# Mutating a minibinder against 8-oxo-dGTP diphosphatase

Target, 8-oxo-dGTP diphosphatase: MRLTTLCYIEKDGKYLMLHRTKKKNDENHDKWIGVGGKFEPGESPDECLIREVKEETGLTLTTYQFRGIVTFCSDEWEDEYMHLFTATEFERRSQSDCVHEQVAKADCECPLYGELTECREGTLEWVDKEKVLSLPTWEGDHLFLERLLSDDPQFFSLKVVYEGEHLAKWTFY

Starting binder: QTYETGADYLRARAAQPGGSAEAARRALERLERGELSPIHRAVLDWFARNADRYTDENRLQFLERFQ

In silico complex, binder last:
Amino acid sequence: MRLTTLCYIEKDGKYLMLHRTKKKNDENHDKWIGVGGKFEPGESPDECLIREVKEETGLTLTTYQFRGIVTFCSDEWEDEYMHLFTATEFERRSQSDCVHEQVAKADCECPLYGELTECREGTLEWVDKEKVLSLPTWEGDHLFLERLLSDDPQFFSLKVVYEGEHLAKWTFY
Amino acid sequence: QTYETGADYLRARAAQPGGSAEAARRALERLERGELSPIHRAVLDWFARNADRYTDENRLQFLERFQ
């Protein structure tokens, strides 16, 4: 059983989305997803969330909410418990975090300086929340994105079962 | 069978007997009154294109979000 986090980071009516294009043998290839990753040994969901967001985007989360657990089952991929979060406040990487601090700010080539970090799994983009559902995603993502985007989101448990890339069934608890 | 829009799906579902028919009728009424958010309209359009692959229990649970 794989343990992961996934976070939809919000700003100005947009979500930060990751277009998965670069990783070999990626179950998410060519799909748009939130930011996240696998737990390291001994991590809580919160610790994994903060570490993965920092590693993938350069952002340090300061306000986030645990929204639900998605049990992902597939005939092709390992079963997974995905810990789903949204985040509304964060700090961008500061000059003190830049490994190129010996270079003047105007000459710094660090991608973290004033910009999002380049992600190894793909490209990060801010996408209008209203357009996220039009992107290539897992079909079951529509189910939980509706919950996240509602006016008063409640914590949920969702199981999704896939046959290949097609959602075969689901259960909300 | 697939539908081009959520509204087309809801009309077809409401016209047939079954467990999710009344939920579809209520969702259609809200859609026609302009009471559904842009997000709910988009999710409904997605569901319409895929609804025949799911059980009636899944359709009912989904449609309850539009009540």
């Amino acid at each position: 059983m794989r343990l992961t986090t996934l976070c939809y980071i919000e700003k100005d009516g947009k979500y930060l989305m990751l277009h998965r294009t670069k990783k070999k043998n990626d179950e998410n290839h060519d799909k748009w997803i939130g930011v996240g990753g696998k737990f390291e040994p001994g991590e809580s969901p919160d610790e994994c969330l903060i570490r993965e967001v920092k590693e993938e985007t350069g952002l340090t989360l300061t306000t986030y909410q645990f929204r639900g657990i998605v049990t992902f089952c597939s005939d092709e991929w390992e079963d997974e418990y995905m810990h789903l979060f949204t985040a509304t406040e964060f700090e961008r990487r500061s000059q003190s975090d830049c490994v190129h601090e010996q270079v003047a700010k105007a000459d710094c080539e660090c991608p973290l300086y004033g910009e999002l970090t380049e992600c190894r799994e793909g490209t990060l983009e801010w996408v209008d929340k209203e357009k996220v559902l039009s992107l290539p995603t897992w079909e079951g993502d529509h189910l939980f994105l509706e919950r996240l985007l509602s006016d008063d989101p409640q914590f949920f448990s969702l199981k999704v079962v896939y046959e290949g890339e097609h959602l075969a069934k689901w259960t909300f608890y | 069978q697939t539908y081009e829009t959520g509204a087309d799906y809801l009309r077809a579902r409401a016209a047939q007997p079954g467990g999710s028919a009344e939920a579809a009728r209520r969702a259609l009424e809200r859609l026609e009154r302009g009471e559904l958010s842009p997000i709910h309209r988009a999710v409904l359009d997605w569901f319409a294109r895929n609804a025949d692959r799911y059980t009636d229990e899944n359709r009912l649970q989904f449609l309850e979000r539009f009540q």

Every structure here is a computed model, and every binding outcome is a prediction rather than a measurement.

## Round 1: N58->Q

Q: Binder N58, in helix 4, rests against target W170 and hydrogen-bonds to its backbone. What does lengthening the side chain by one carbon do?

A: Predicted affinity decreases, and the starting design remains the current lead. Q58 touches target K169 and W170 but loses the hydrogen bond, probably because its amide reaches too far.

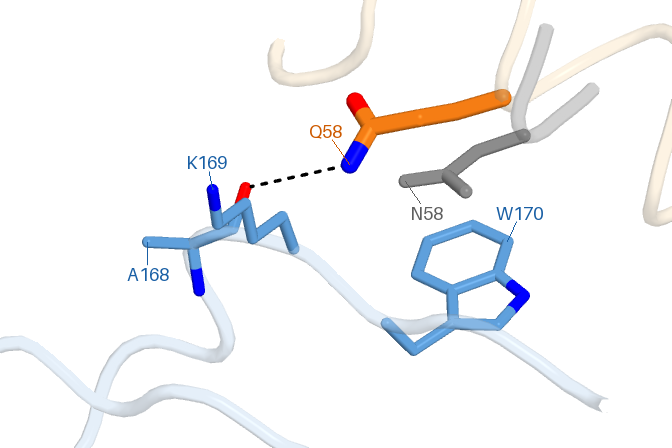
N58->Q beside target A168, K169 and W170, with the old side chain gray, the new one orange and target residues blue. Throughout, dashed lines are the polar contacts of just the one model drawn; a bond that most other predictions lack is treated as absent in the text.

## Round 2: R65->P

Q: In helix 4, binder R65 contacts target E146 and R147, forming a salt bridge with the first while sharing the second's positive charge. How does proline fare?

A: It comes out behind in the prediction, so R65 stays. P65 still touches both residues, but losing the salt bridge may outweigh any relief from repulsion. Proline can also strain a helix.

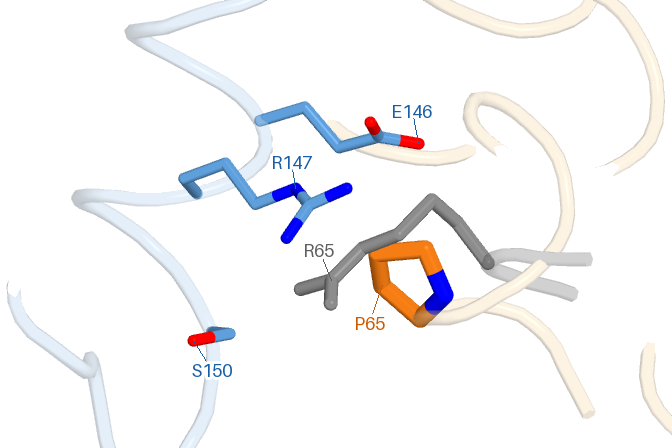
R65->P with target E146, R147 and S150.

## Round 3: R53->Y

Q: Binder R53, in helix 3, forms a salt bridge with target E139. What happens with tyrosine there?

A: Predicted affinity decreases sharply, and the mutation is dropped. The binder has no reliable placement from which to read contacts. A neutral ring presumably cannot replace the charge pairing.

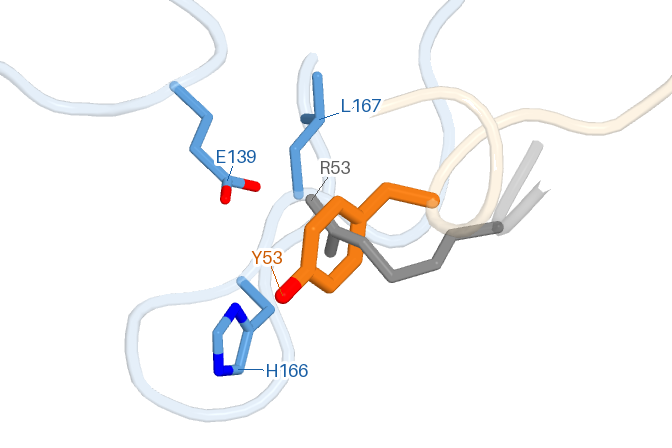
R53->Y overlaid on the earlier pose, near target E139, H166 and L167.

## Round 4: F62->Y

Q: Binder F62, in helix 4, lies against target L143. How does adding a hydroxyl to its ring affect the prediction?

A: The variant falls far behind and is set aside, its modelled position uncertain. The hydroxyl may add unwelcome length and polarity beside a hydrophobic leucine.

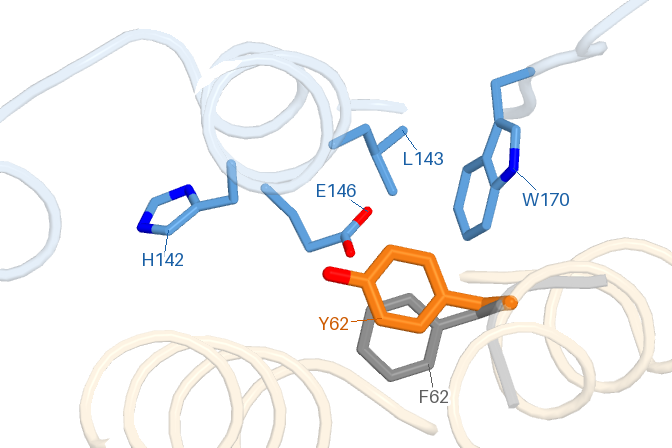
F62->Y superimposed on the earlier pose, with target H142, L143, E146 and W170.

## Round 5: F62->A

Q: What if the same binder ring, which meets target L143, shrinks to alanine's methyl group?

A: A large decrease in predicted affinity leaves the current lead unchanged. No dependable complex emerges, but a methyl is plausibly too small to supply the hydrophobic contact needed here.

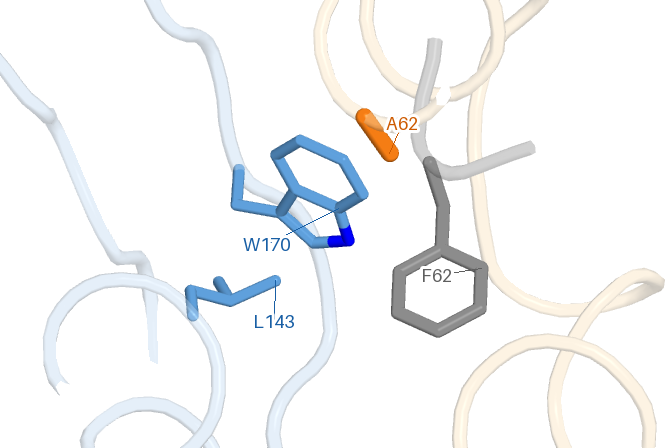
F62->A near target L143 and W170.

## Round 6: R65->Y

Q: Binder R65 pairs with target E146 and sits against target R147. How does a neutral aromatic side chain compare?

A: Tyrosine comes out far behind in the prediction and is discarded. Its contacts cannot be assigned with confidence. The missing charge may contribute, although proline lacks it too and costs less, so the ring's bulk could also matter.

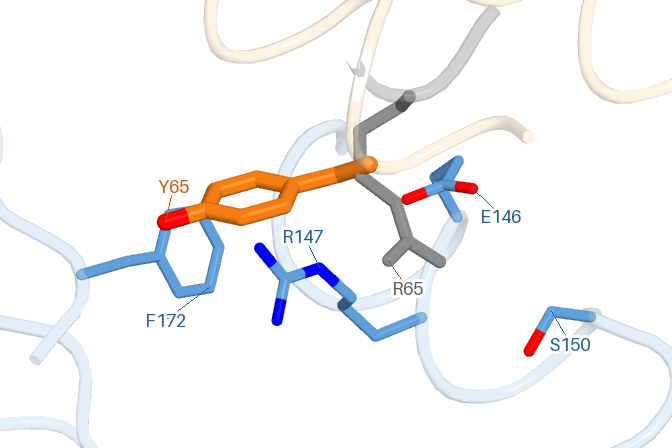
R65->Y placed on the earlier pose, beside target E146, R147, S150 and F172.

## Round 7: F62->V

Q: Valine is compact, branched and nonpolar. What follows when it replaces binder F62 next to target L143?

A: Predicted affinity increases, and this variant becomes the current lead. V62 meets target W170 instead of L143. Binder V43 trades target L133 for H142, while binder Q61 loses a hydrogen bond to the target F172 backbone. Taken with tyrosine and alanine, this suggests that a medium-sized hydrophobic group lets the helices settle more favorably.

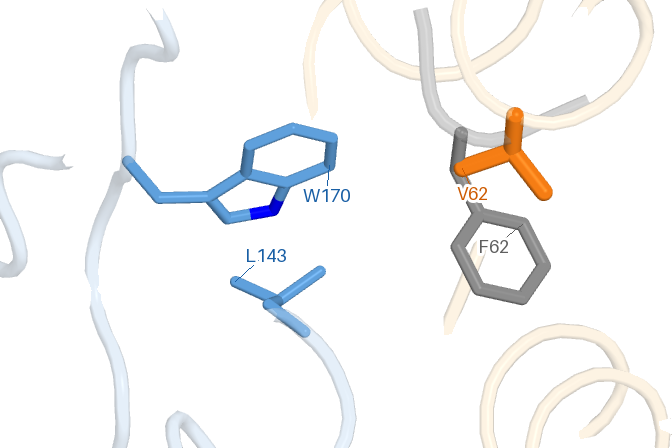
F62->V alongside target L143 and W170.

## Round 8: I39->L

Q: Binder I39, in helix 3, touches target L133 and L149. What is the effect of its isomer, leucine?

A: Predicted affinity decreases steeply against the current lead, so I39 is kept. The model finds no convincing arrangement. Since size and hydrophobicity hardly change, the location of the branch may be what counts.

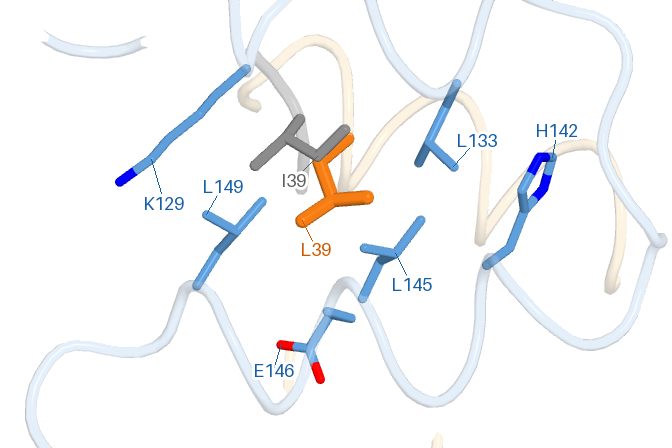
I39->L among target residues including L133, L145 and L149.

## Round 9: R53->K

Q: In the current lead, binder R53 forms a salt bridge with target E139, touches and hydrogen-bonds to H166, and hydrogen-bonds to the L167 backbone. How does lysine, also positive, perform?

A: It lands far behind in the prediction and is not kept. The docking is uncertain, but a single amine probably cannot serve all the partners that arginine's broad guanidinium group reaches.

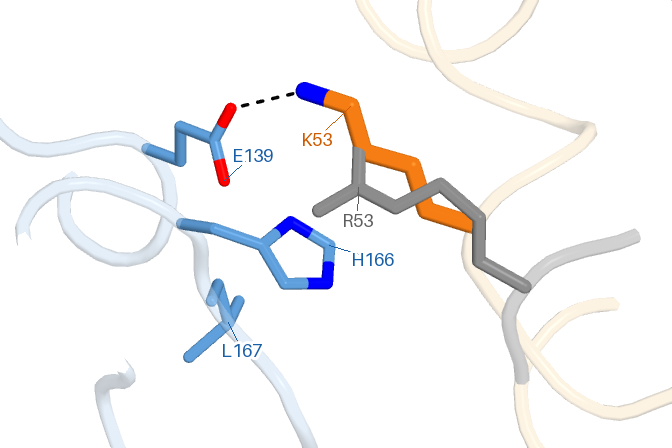
R53->K with target E139, H166 and L167.

## Round 10: H40->N

Q: From helix 3, binder H40 contacts target E146 and L149 and hydrogen-bonds to the E146 backbone. What does asparagine do here?

A: Predicted affinity decreases greatly, and H40 stays. There is no trustworthy structure to inspect. Asparagine can form hydrogen bonds, but it may lack the reach or surface of the ring.

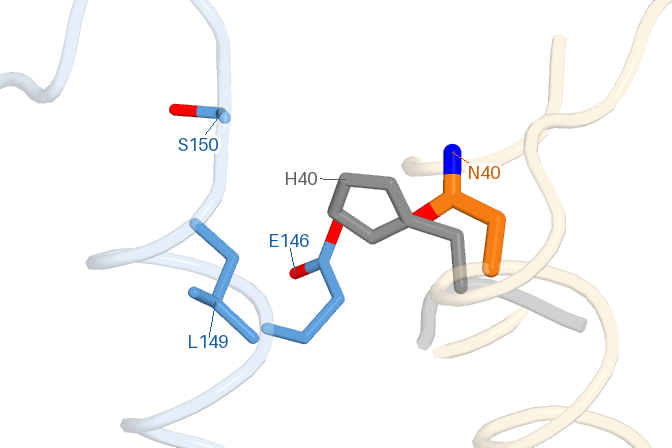
H40->N near target E146, L149 and S150.

## Round 11: R53->Y

Q: With V62 in place, binder R53 engages target E139, H166 and L167. How does tyrosine fare in this background?

A: Again it comes out far behind in the prediction, with no well-defined complex, and arginine is retained. Together with lysine, this points to a need for both charge and multiple hydrogen-bond donors.

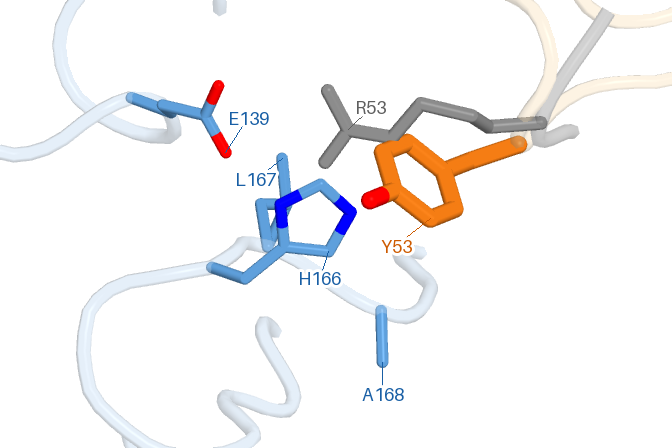
R53->Y overlaid on the earlier pose, with target E139, H166, L167 and A168.

## Round 12: R65->K

Q: Binder R65 still makes its salt bridge to target E146, close against R147. What happens if lysine supplies the charge?

A: Predicted affinity decreases markedly, so the current lead stands. The binder's placement is unresolved. All three replacements trail arginine, suggesting that its length and shape matter beyond charge alone.

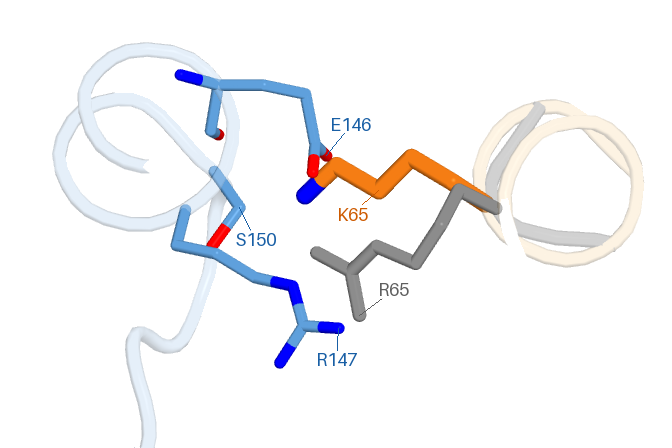
R65->K set on the earlier pose, near target E146, R147 and S150.

## Round 13: P38->I

Q: Binder P38, in helix 3, leans on target E130. How does isoleucine compare?

A: The variant trails by a wide margin in the prediction and is dropped. I38 still touches target E130, and binder H40 gains contact with S150. However, binder V43 leaves target H142, and binder Y54 loses its hydrogen bond to the target L167 backbone. These modest shifts do not clearly explain so large a loss; proline may help set the helix's position.

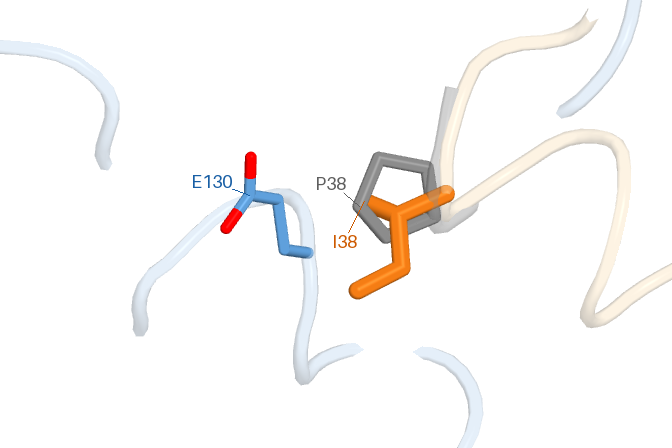
P38->I beside target E130.

## Round 14: N58->L

Q: Binder N58 touches target W170 and bonds to its backbone. What about leucine, similar in size but nonpolar?

A: Predicted affinity decreases heavily, and N58 remains. No reliable binding geometry appears. Leucine's side chain cannot make the hydrogen bond that glutamine also loses, which suggests that this bond matters.

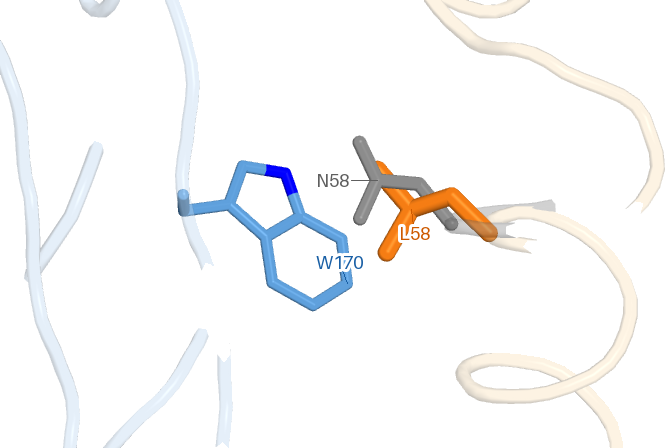
N58->L superimposed on the earlier pose, next to target W170.

## Round 15: Y54->L

Q: Binder Y54, in a loop, lies against target L167 and W170 and hydrogen-bonds to the L167 backbone. What does leucine change?

A: It puts the design far behind in the prediction, so Y54 is kept. The new contacts are uncertain. Aromatic surface and the hydroxyl disappear together, and either loss could be responsible.

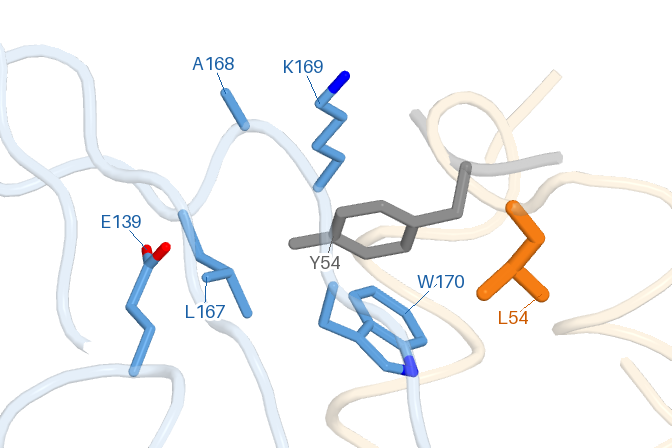
Y54->L with target residues including E139, L167 and W170.

## Round 16: W46->F

Q: Binder W46, in helix 3, spans target E139, H142, L143 and L167. How does a smaller aromatic residue do?

A: A steep decrease in predicted affinity keeps W46 in the current lead. The model cannot place the variant securely. One ring may cover too little of the patch that tryptophan fills.

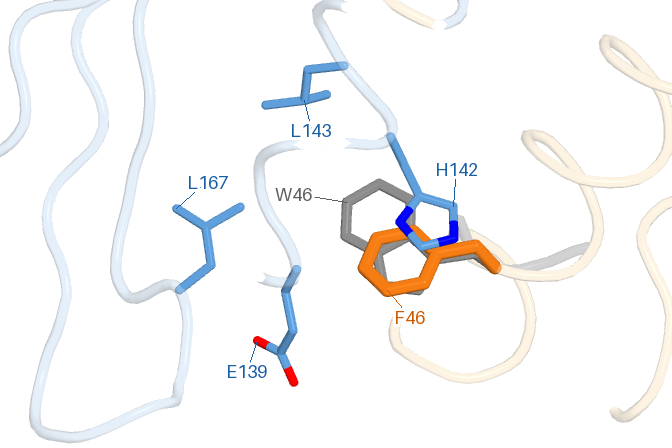
W46->F amid target E139, H142, L143 and L167.

## Round 17: V43->F

Q: Binder V43, in helix 3, contacts target H142 and E146. What is the result of phenylalanine here?

A: It comes out ahead in the prediction and joins V62 in the current lead. F43 keeps both contacts and adds target L143, plausibly filling hydrophobic space that valine cannot reach. Binder H40 gains a hydrogen bond to target S150, binder Y54 switches its hydrogen bond from the target L167 backbone to E139, and binder W46 loses contact with L167.

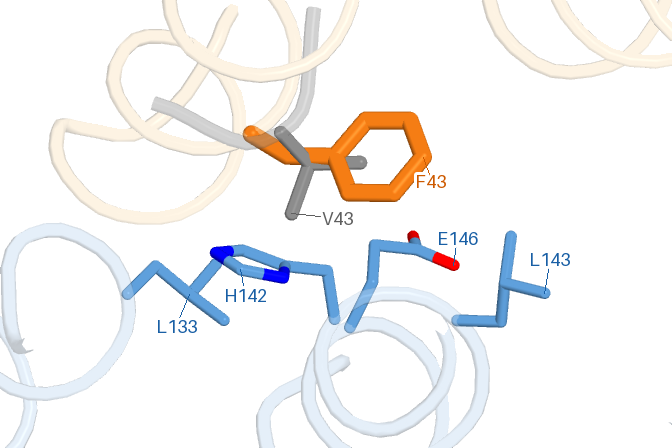
V43->F with target L133, H142, L143 and E146.

## Round 18: H40->K

Q: Binder H40 now rests on target E146 and hydrogen-bonds to both E146 and S150. What does lysine's positive charge bring?

A: Predicted affinity is essentially unchanged, so H40 stays. K40 forms a salt bridge with target E146, but the S150 bond is gone, and binder R65 and F66 no longer pack against E146. The gain and losses may cancel.

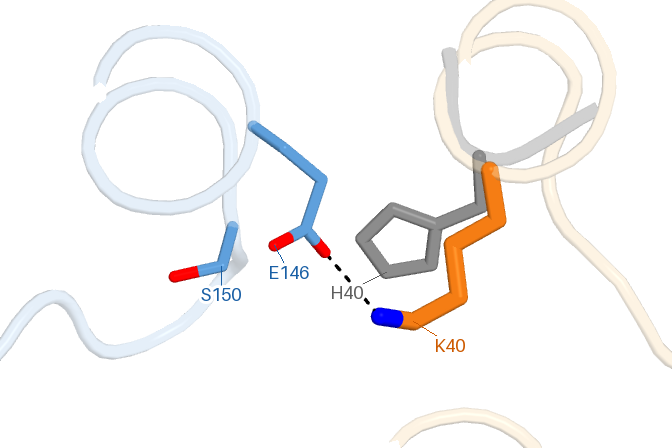
H40->K near target E146 and S150.

## The design with V43->F/F62->V

The best design overall carries V43->F/F62->V and comes out far ahead of the start in the prediction, with a confidently modelled interface.

Final binder: QTYETGADYLRARAAQPGGSAEAARRALERLERGELSPIHRAFLDWFARNADRYTDENRLQVLERFQ

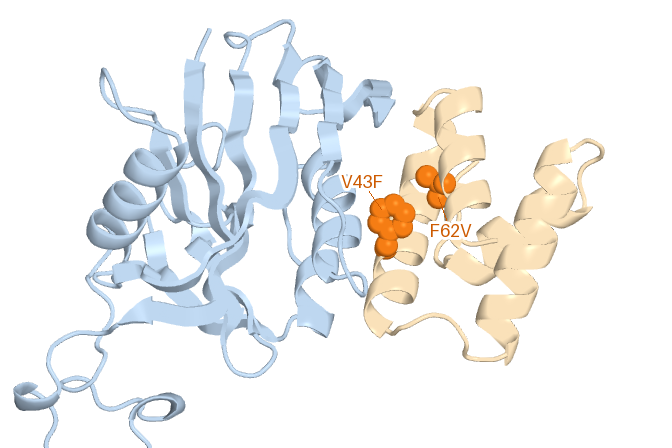
The whole final complex, with the target pale blue, the binder pale orange and the mutated side chains F43 and V62 as orange spheres.

The predictions favor a hydrophobic center with carefully matched sizes. Binder F43 and W46 provide large aromatic surfaces around target H142, with F43 reaching L143. Binder F47, Y54 and V62 gather around target W170, and position 62 does best with a medium-sized nonpolar group. Binder P38 and I39 cover target E130, with I39 also meeting L149.

Around that center, the models prefer specific polar groups: arginine at binder positions 53 and 65 for target E139 and E146, asparagine at 58 for the target W170 backbone, and tyrosine at 54 for both packing and hydrogen bonding. Binder position 40 accepts histidine or lysine opposite target E146, but not asparagine.

The predictions argue against shrinking binder W46, putting alanine or tyrosine at 62, swapping P38 for isoleucine, or making 54 or 58 nonpolar. They also discourage treating similar residues as interchangeable, since lysine for either interface arginine, leucine for I39 and glutamine for N58 all decrease predicted affinity.